# Editing a minibinder against a bacterial methylase

The target is a bacterial methylase, and the sequence used here may be just one domain of it. The binding site is a largely helical surface with a hydrophobic middle and charged side chains around the rim.

Target sequence: MQRPSRPPRKPSSHRPDGPRRRPERKGWDNLAEWYDGWVGKQGSKHHQRMALPQAMTLLDLQPGESVLDIGCGQGVLAPLVKGAGARYTGVDVSPALLELARKRHGQHGRFFEADACRLELSKDLKPASFDAAVFLLSIQDINPLDSALRGAAWALKPGGRLVMVMTHPAFRIPRQSGWGYDENRKLTFRRIDRYLTPLSVPLKPYPGQSGVSISFHRPIGAYINGLAAYGLLIDAFNEIPSYKTEDDEADNPAEKEIPLFLGLRARKPRAAAGGESRDG

Starting minibinder, 72 residues: MDFSLELTLVEIDDEQIYAARVRSDDGSRSYWFLVESRDDAERHLRRFLSENFDGDFELRREDGRIYARRVD

Computed backbone of the complex, before any changes:
């Protein structure tokens, strides 16, 4: 969590606990902080809480609508969707996360095991059956992108919408971006080392957790062109700074100017007018 | 344009937080944010309105909602 009371000893990369003691770094907390700013479970909760209202704003749900949450994890979006009067379906590949989701949120929606890249093969889903679909902090962990977008388009009704909220591909690139400080200008800046090359970056989110999570970096063009290939046209594009609050105590103006999250909405075309009119 | 804010208490990862939905009276605009208390909700609403709309707003609480009426 990058708190508003940011530790004064962490100039945005500056007295990094890691670099000055990198050969001697011990403990997972130092590695996580050095590694793209994620800090254990608490950091993940912070990012979800920043992303949830963005997803709900972009979804703009009306009572009676149906929503597919792709890569739903523990289902944290479900109570918000239910509270808006809409029907929630979550899918994920992890049976363990789905068990938790049903335990915590089974009253708020339904949860099924499905591969985001093979949604059209799921026995639990029907084509063209959702008013909205959403990737909430999940699309950066899904590959190939094309297969995920195909599945989302397949699941959406004509005129339906896809929402994605993700870490910003232009400013938050695993291992290839970070905060820097220019001592001569006394200014914090955002360093971007490599952007155009797609990357598969193994991540180790917690000590003792088996397996390796993979984050997939893609330039923004991959998302836009991928959406367009399935007729999904963007009609909202929100770039979100990490510290936009009323109690903004951040000393770094760049954090207000550099968006580390991206939210977008794309719309599936309505069906052509029902057959060619006979009177016409 | 006038606004209303409705709060719903939700549980996320064993912690309770309020989901605030702000809606315009004509239904054309809807916004969401998360807050830790009802007092925080009013503060966030005032900030949201001042950052996105001209004019001053008078807030009143009624039936568990907060209403904002433009006054100039």
């Amino acid at each position: 969590m990058q708190r508003p009371s940011r530790p004064p000893r962490k100039p945005s990369s500056h007295r990094p606990d890691g670099p000055r003691r990198r050969p001697e770094r011990k403990g997972w907390d130092n590695l996580a902080e050095w590694y793209d700013g994620w800090v254990g479970k608490q950091g993940s909760k912070h990012h979800q809480r920043m992303a949830l209202p963005q997803a709900m704003t972009l979804l703009d749900l009306q009572p009676g609508e149906s929503v597919l949450d792709i890569g739903c994890g523990q289902g944290v979006l479900a109570p918000l969707v239910k509270g808006a009067g809409a029907r929630y379906t979550g899918v994920d590949v992890s049976p363990a996360l789905l068990e938790l989701a049903r335990k915590r949120h089974g009253q708020h929606g339904r949860f099924f095991e499905a591969d985001a890249c093979r949604l059209e093969l799921s026995k639990d889903l029907k084509p063209a059956s959702f008013d909205a679909a959403v990737f909430l902090l999940s699309i950066q962990d899904i590959n190939p992108l094309d297969s995920a977008l195909r599945g989302a388009a397949w699941a959406l009704k004509p005129g339906g919408r896809l929402v994605m909220v993700m870490t910003h591909p232009a400013f938050r690139i695993p291992r290839q971006s970070g905060w820097g400080y220019d001592e001569n200008r006394k200014l914090t800046f955002r360093r971007i080392d490599r952007y155009l090359t797609p990357l598969s970056v193994p991540l180790k989110p917690y000590p003792g957790q088996s397996g390796v999570s993979i984050s997939f970096h893609r330039p923004i063009g991959a998302y836009i062109n991928g959406l367009a290939a399935y007729g999904l046209l963007i009609d909202a594009f929100n770039e979100i700074p990490s510290y936009k609050t009323e109690d903004d105590e951040a000393d770094n103006p760049a954090e207000k100017e550099i968006p580390l999250f991206l939210g977008l909405r794309a719309r599936k075309p309505r069906a052509a007018a029902g057959g060619e009119s006979r009177d016409g | 344009m006038d606004f209303s804010l409705e709060l719903t208490l939700v549980e996320i990862d064993d912690e309770q937080i309020y989901a605030a939905r702000v809606r315009s009276d004509d239904g054309s605009r809807s916004y969401w944010f998360l807050v830790e208390s009802r007092d925080d909700a009013e503060r966030h609403l005032r900030r949201f309105l001042s950052e996105n709309f001209d004019g001053d707003f008078e807030l009143r609480r009624e039936d568990g909602r907060i209403y904002a009426r433009r006054v100039d």

All structures and binding effects described here are computed predictions, and none has been measured.

The binder presents three strands to the site. Its Val10, Ile12, Trp32 and Leu34 cover hydrophobic target residues, including Pro53, Met56, Val76, Pro79 and Leu80. Its acidic residues at positions 13 to 15 face the target's Lys45, Arg49 and Arg104. Each step edits the running best, initially this design, and is compared with it.

## Step 1: R43N

In silico, the R43N variant's predicted affinity is on par with the running best. Arg43, in the binder's first helix, packs against the target's Glu246 and forms a salt bridge with it. The shorter, neutral Asn makes no lasting contact. The bridge seems dispensable, as exposed ion pairs often are, since water competes for both charges. The edit is not kept.

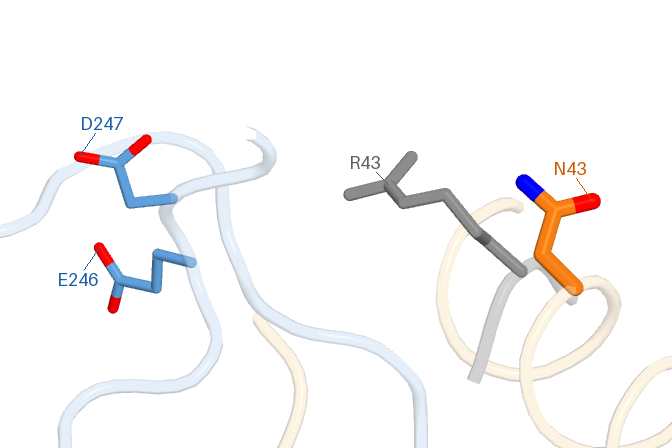
R43N near the target's Glu246 and Asp247, with the old side chain in gray, the new one in orange and target residues in blue. Only one of the repeated predictions is pictured each time, with dashes for its possible hydrogen bonds; some don't hold up in repeat predictions, and the text doesn't count them.

## Step 2: D14E and F33L

Relative to the running best, D14E with F33L seems to leave predicted complex formation unaffected. In the binder's loop, Glu14 preserves the salt bridge that Asp14 makes with the target's Arg104. On strand 3, Leu33 only grazes the target's Pro53, as Phe does. The binder's Glu36 gains a bridge to the target's Arg49, without evident benefit. Neither edit is adopted here.

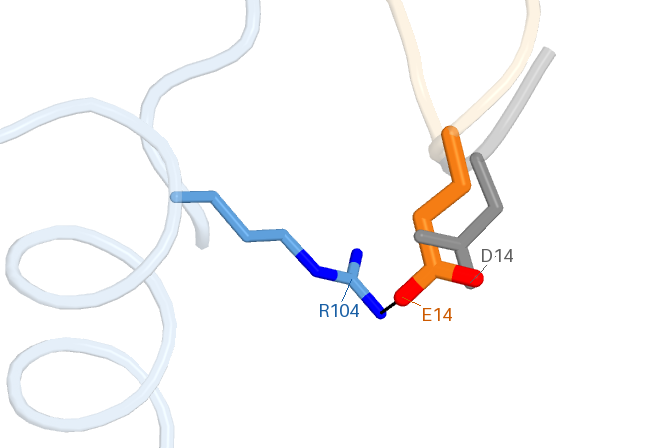
D14E beside the target's Arg104.

## Step 3: E11K, I17M and A19E

The model's output for E11K, I17M and A19E is greatly impaired binding. In the running best, Glu11 on strand 1 brushes the target's Pro79 and His105. On strand 2, Ile17 rests against the target's Arg49, and Ala19 lies just within reach of its Leu80.

The variant has no reliable bound pose, so its contacts cannot be read. Forcing a charged Glu against the hydrophobic Leu80 is a plausible cause, but no edit is tested alone. All three are discarded.

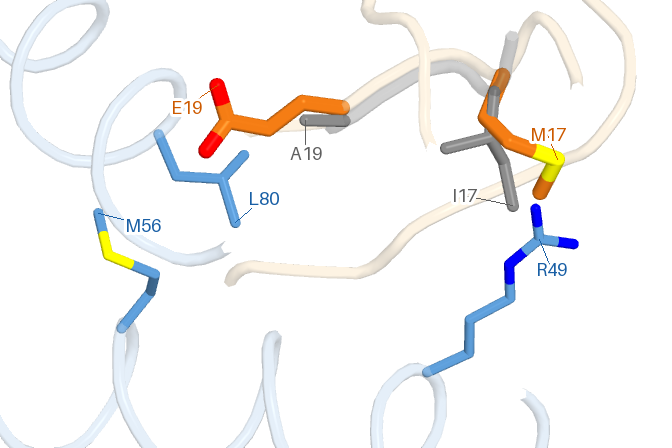
A19E and I17M, overlaid on the earlier design's pose, with the target's Arg49, Met56 and Leu80.

## Step 4: D13Q and E51K

In silico, the variant with D13Q and E51K improves on the running best's predicted affinity. Asp13, in the binder's loop, packs against the target's Lys45 and pairs with its Arg104. Gln13 trades these for a hydrogen bond to the target's Gln74 and packing on Val76. Its longer, neutral side chain may suit this mixed polar and hydrophobic spot.

Position 51, in the first helix, makes no steady contact as Glu or Lys. The contacts point toward Gln13, though the edits are not separated. Both enter the running best.

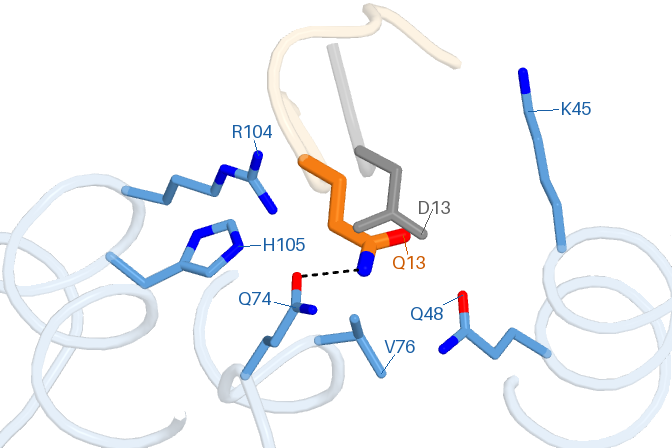
D13Q among the target's Lys45, Gln48, Gln74, Val76, Arg104 and His105.

## Step 5: W32M

Relative to the running best, W32M is predicted to disfavor complex formation. Trp32, on strand 3, covers the target's Pro53, Met56 and Ala84, while its backbone hydrogen-bonds to Thr57. Met retains all of this except Ala84.

Elsewhere, the binder's Gln13 gains a hydrogen bond to the target's Gln48, while its Glu15, Ile17 and Leu34 lose their contacts with the target's Arg49. A flexible chain may fit this patch less well than a flat ring. Trp stays.

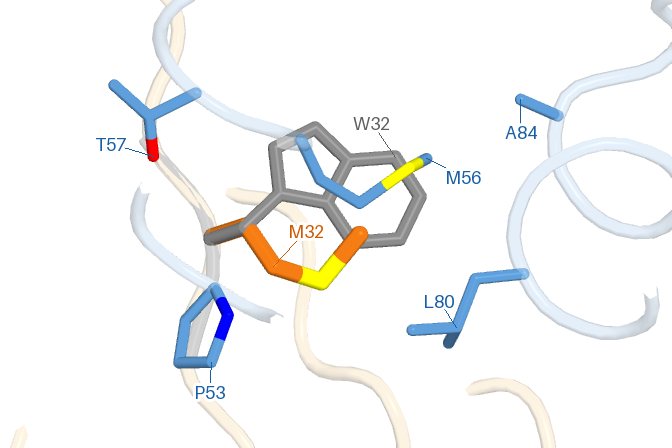
W32M with the target's Pro53, Met56, Thr57, Leu80 and Ala84.

## Step 6: W32Y

For W32Y, the model predicts improved binding. Tyr packs on the target's Pro53 and Met56 and keeps the backbone bond to Thr57. It gives up the same Ala84 and Arg49 contacts as Met, so those losses cannot by themselves explain the opposite outcomes.

One inference fits all three residues: the patch prefers an aromatic ring, and accommodates the smaller Tyr more comfortably than Trp. W32Y joins the running best.

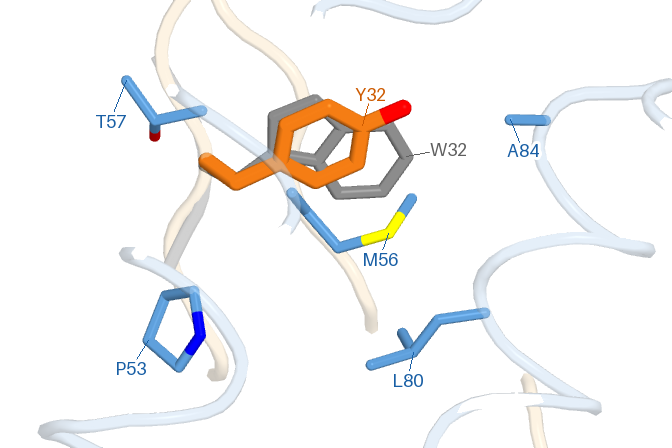
W32Y with the target's Pro53, Met56, Thr57, Leu80 and Ala84.

## Step 7: Q13D, S30T and Y32W

In silico, the predicted affinity of the Q13D, S30T and Y32W variant falls far below the running best. Asp13 returns to the target's Arg104, abandoning Gln74 and Val76. Trp32 regains the target's Ala84, and Thr30 on strand 3 hydrogen-bonds to its Asp60, which Ser hardly reaches. Meanwhile, the binder's Arg21 loses the target's Asp60 and Leu61, and its Ile12 loses Leu80.

Undoing two earlier edits probably contributes, although Thr30 may also disturb Arg21. None of the three is kept.

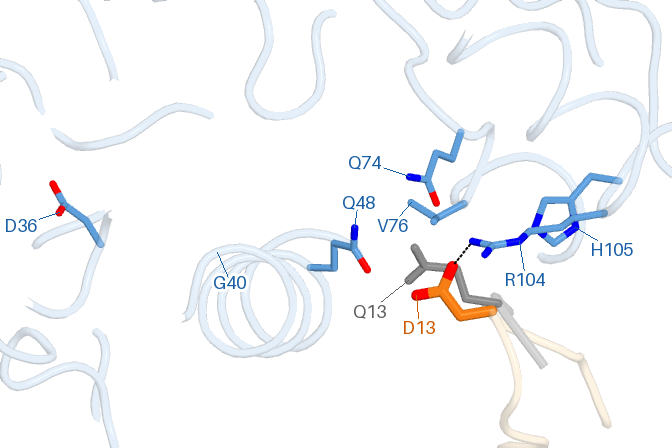
Q13D with the target's Asp36, Gly40, Gln48, Gln74, Val76, Arg104 and His105.

## Step 8: D25S, F33L and S37K

Relative to the running best, D25S, F33L and S37K together seem to favor complex formation in the model. Binder loop positions 25 and 37 have no steady target contact before or after, and position 33 still only skims the target's Pro53. The binder's Leu34 loses its packing on the target's Leu52.

The contacts do not explain the gain. F33L also appears in the neutral step 2, but with a different partner edit and background, so credit cannot be assigned. All three are carried forward.

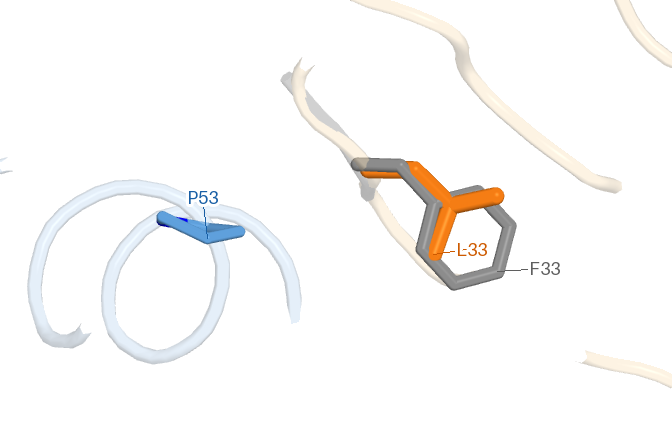
F33L beside the target's Pro53.

## Step 9: H44E

The model's output for H44E is essentially unaltered binding. Neither His nor Glu at this position in the first helix holds a contact with the target, which may be why the added negative charge matters little. His44 remains.

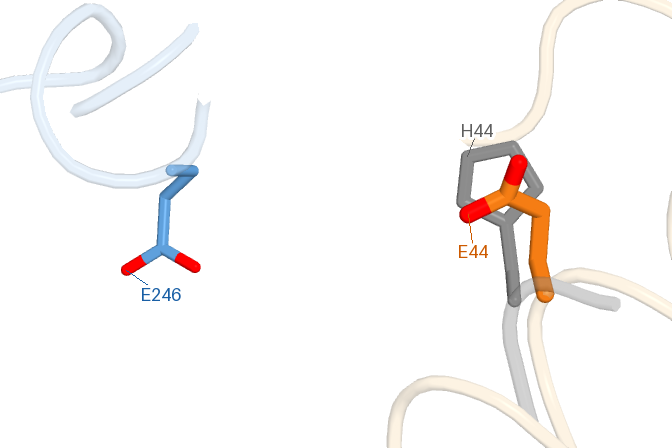
H44E near the target's Glu246.

## Step 10: D14G

In silico, the D14G variant's predicted affinity roughly matches the running best. Gly removes the loop side chain and, with it, the salt bridge to the target's Arg104. With Asp, Glu and Gly all tolerated, this bridge appears to contribute little overall. Asp14 is retained.

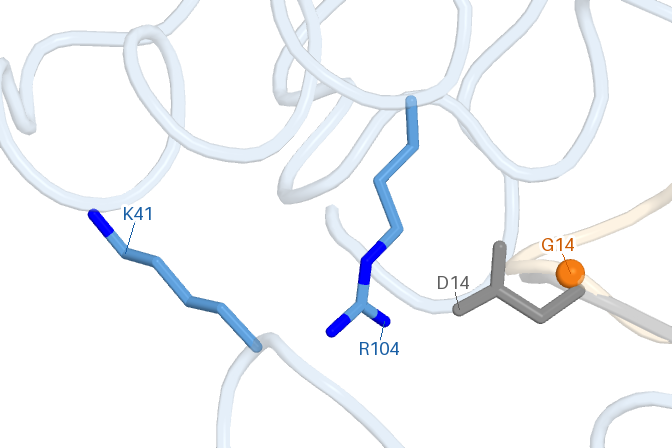
D14G near the target's Lys41 and Arg104.

## Step 11: E11D

Relative to the running best, E11D seems to make little difference to predicted complex formation. Both acids sit at the fringe of the target's Pro79, His105 and His108, so shortening the side chain gives up little. The binder's Val10 picks up packing on the target's Leu80, with no clear reward. The edit is not adopted.

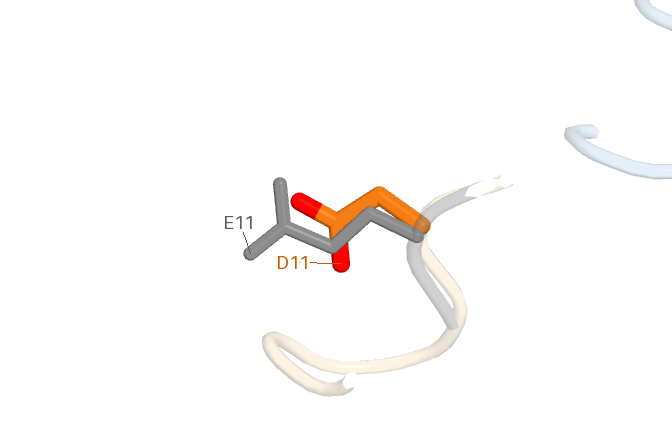
E11D, with no target residue close enough to be drawn.

## Step 12: D14G and R61E

For D14G with R61E, the model predicts about the same binding. Gly14 again forfeits the bridge to the target's Arg104, now merely brushing that residue. Position 61, on the binder's strand 4, has no stable contact with either charge. The result agrees with step 10, and the running best stands.

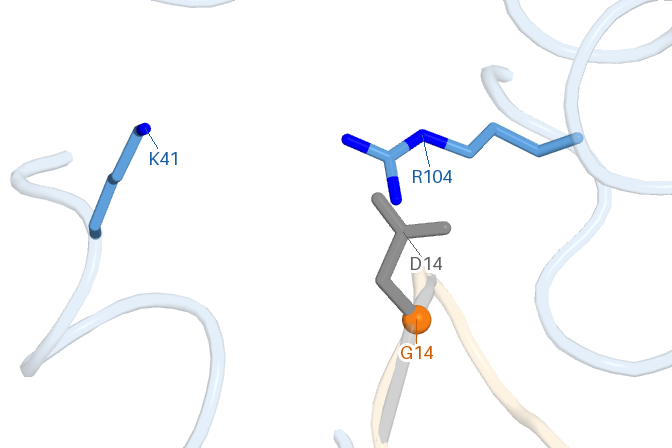
D14G, in the variant that also carries R61E, near the target's Lys41 and Arg104.

## Step 13: R21Y

In silico, the R21Y variant's predicted affinity declines sharply from the running best. Arg21, on strand 2, forms a salt bridge with the target's Asp60 and hydrogen-bonds to the backbone of Leu61. Tyr loses both and scarcely reaches Leu61. The binder's Thr8 also comes off the target's Gly83, although Val10 gains Leu80.

Arginine's long, positive side chain can engage an acid and a backbone carbonyl at once, and so probably anchors this edge of the interface. Arg21 stays.

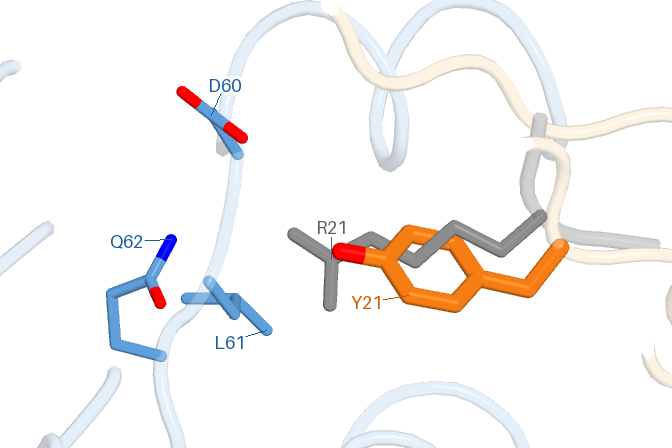
R21Y with the target's Asp60, Leu61 and Gln62.

## Step 14: I12L, Q13E and I17V

Relative to the running best, I12L, Q13E and I17V together are predicted to disfavor complex formation. Ile12, on strand 1, nestles against the target's Val76, Pro79 and Leu80, whereas the differently branched Leu packs on Leu52 instead. Gln13 by now hydrogen-bonds to the target's Gln48 and Gln74, and through its backbone to His105. Glu loses these bonds, keeping only its packing on Val76. Position 17 grazes the target's Arg49 either way.

The lost packing and the loss of glutamine's hydrogen-bond donor are both plausible causes. The edits are dropped.

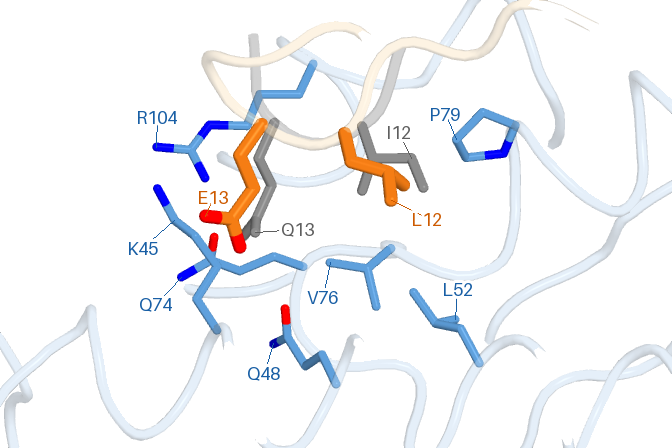
I12L and Q13E among the target's Lys45, Gln48, Leu52, Gln74, Val76, Pro79 and Arg104.

## Step 15: R61E

The model's output for R61E alone is binding comparable to the running best. As in step 12, neither side chain on strand 4 engages the target, so the charge here seems unimportant. The edit is not kept.

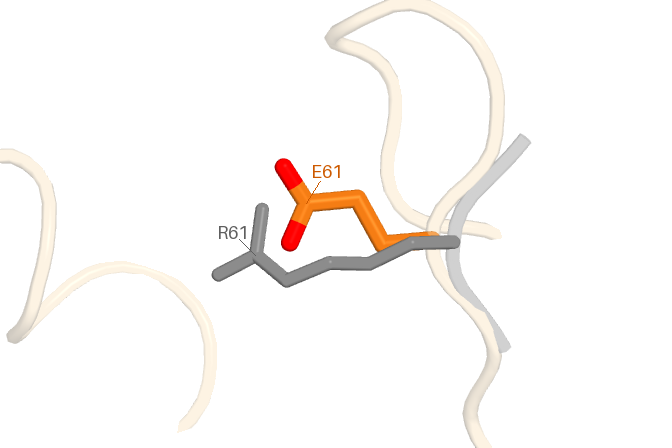
R61E, with no target residue near enough to be drawn.

## The resulting design

The overall best comes from step 8 and carries D13Q, D25S, W32Y, F33L, S37K and E51K. Its modelled interface is confident, and its predicted binding is far better than that of the starting design.

Final sequence: MDFSLELTLVEIQDEQIYAARVRSSDGSRSYYLLVEKRDDAERHLRRFLSKNFDGDFELRREDGRIYARRVD

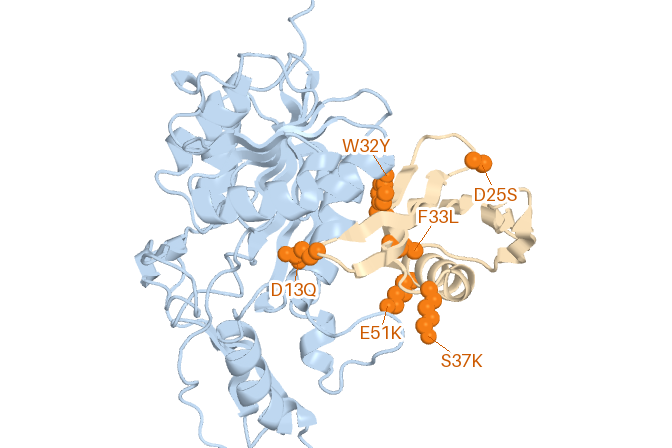
The whole final complex, with the target in pale blue, the binder in pale orange and side chains that differ from the start as orange spheres.

## What this target wants from a binder

Single edits give the clearest guidance. The predictions favor Arg at binder position 21, reaching the target's Asp60 and Leu61 backbone. They also favor a compact aromatic at position 32 against the target's Pro53 and Met56, with Tyr ahead of Trp and Met behind both.

Grouped edits suggest keeping Ile12 in the target's hydrophobic patch of Val76, Pro79 and Leu80, and a neutral Gln13 bonding to its Gln48 and Gln74. The binder's Val10 and Leu34 add packing, and its Glu15 and Glu36 meet the target's basic rim, though none of these four is tested directly.

The predictions disfavor Tyr at 21 and, less certainly, Leu at 12, an acid at 13, and the combination of Lys11, Met17 and Glu19. Positions 14, 43, 44 and 61 tolerate the changes tried. A salt bridge therefore needs judging in its setting: those from positions 14 and 43 can go at little predicted cost, while replacing the doubly anchored Arg21 is expected to cost a great deal.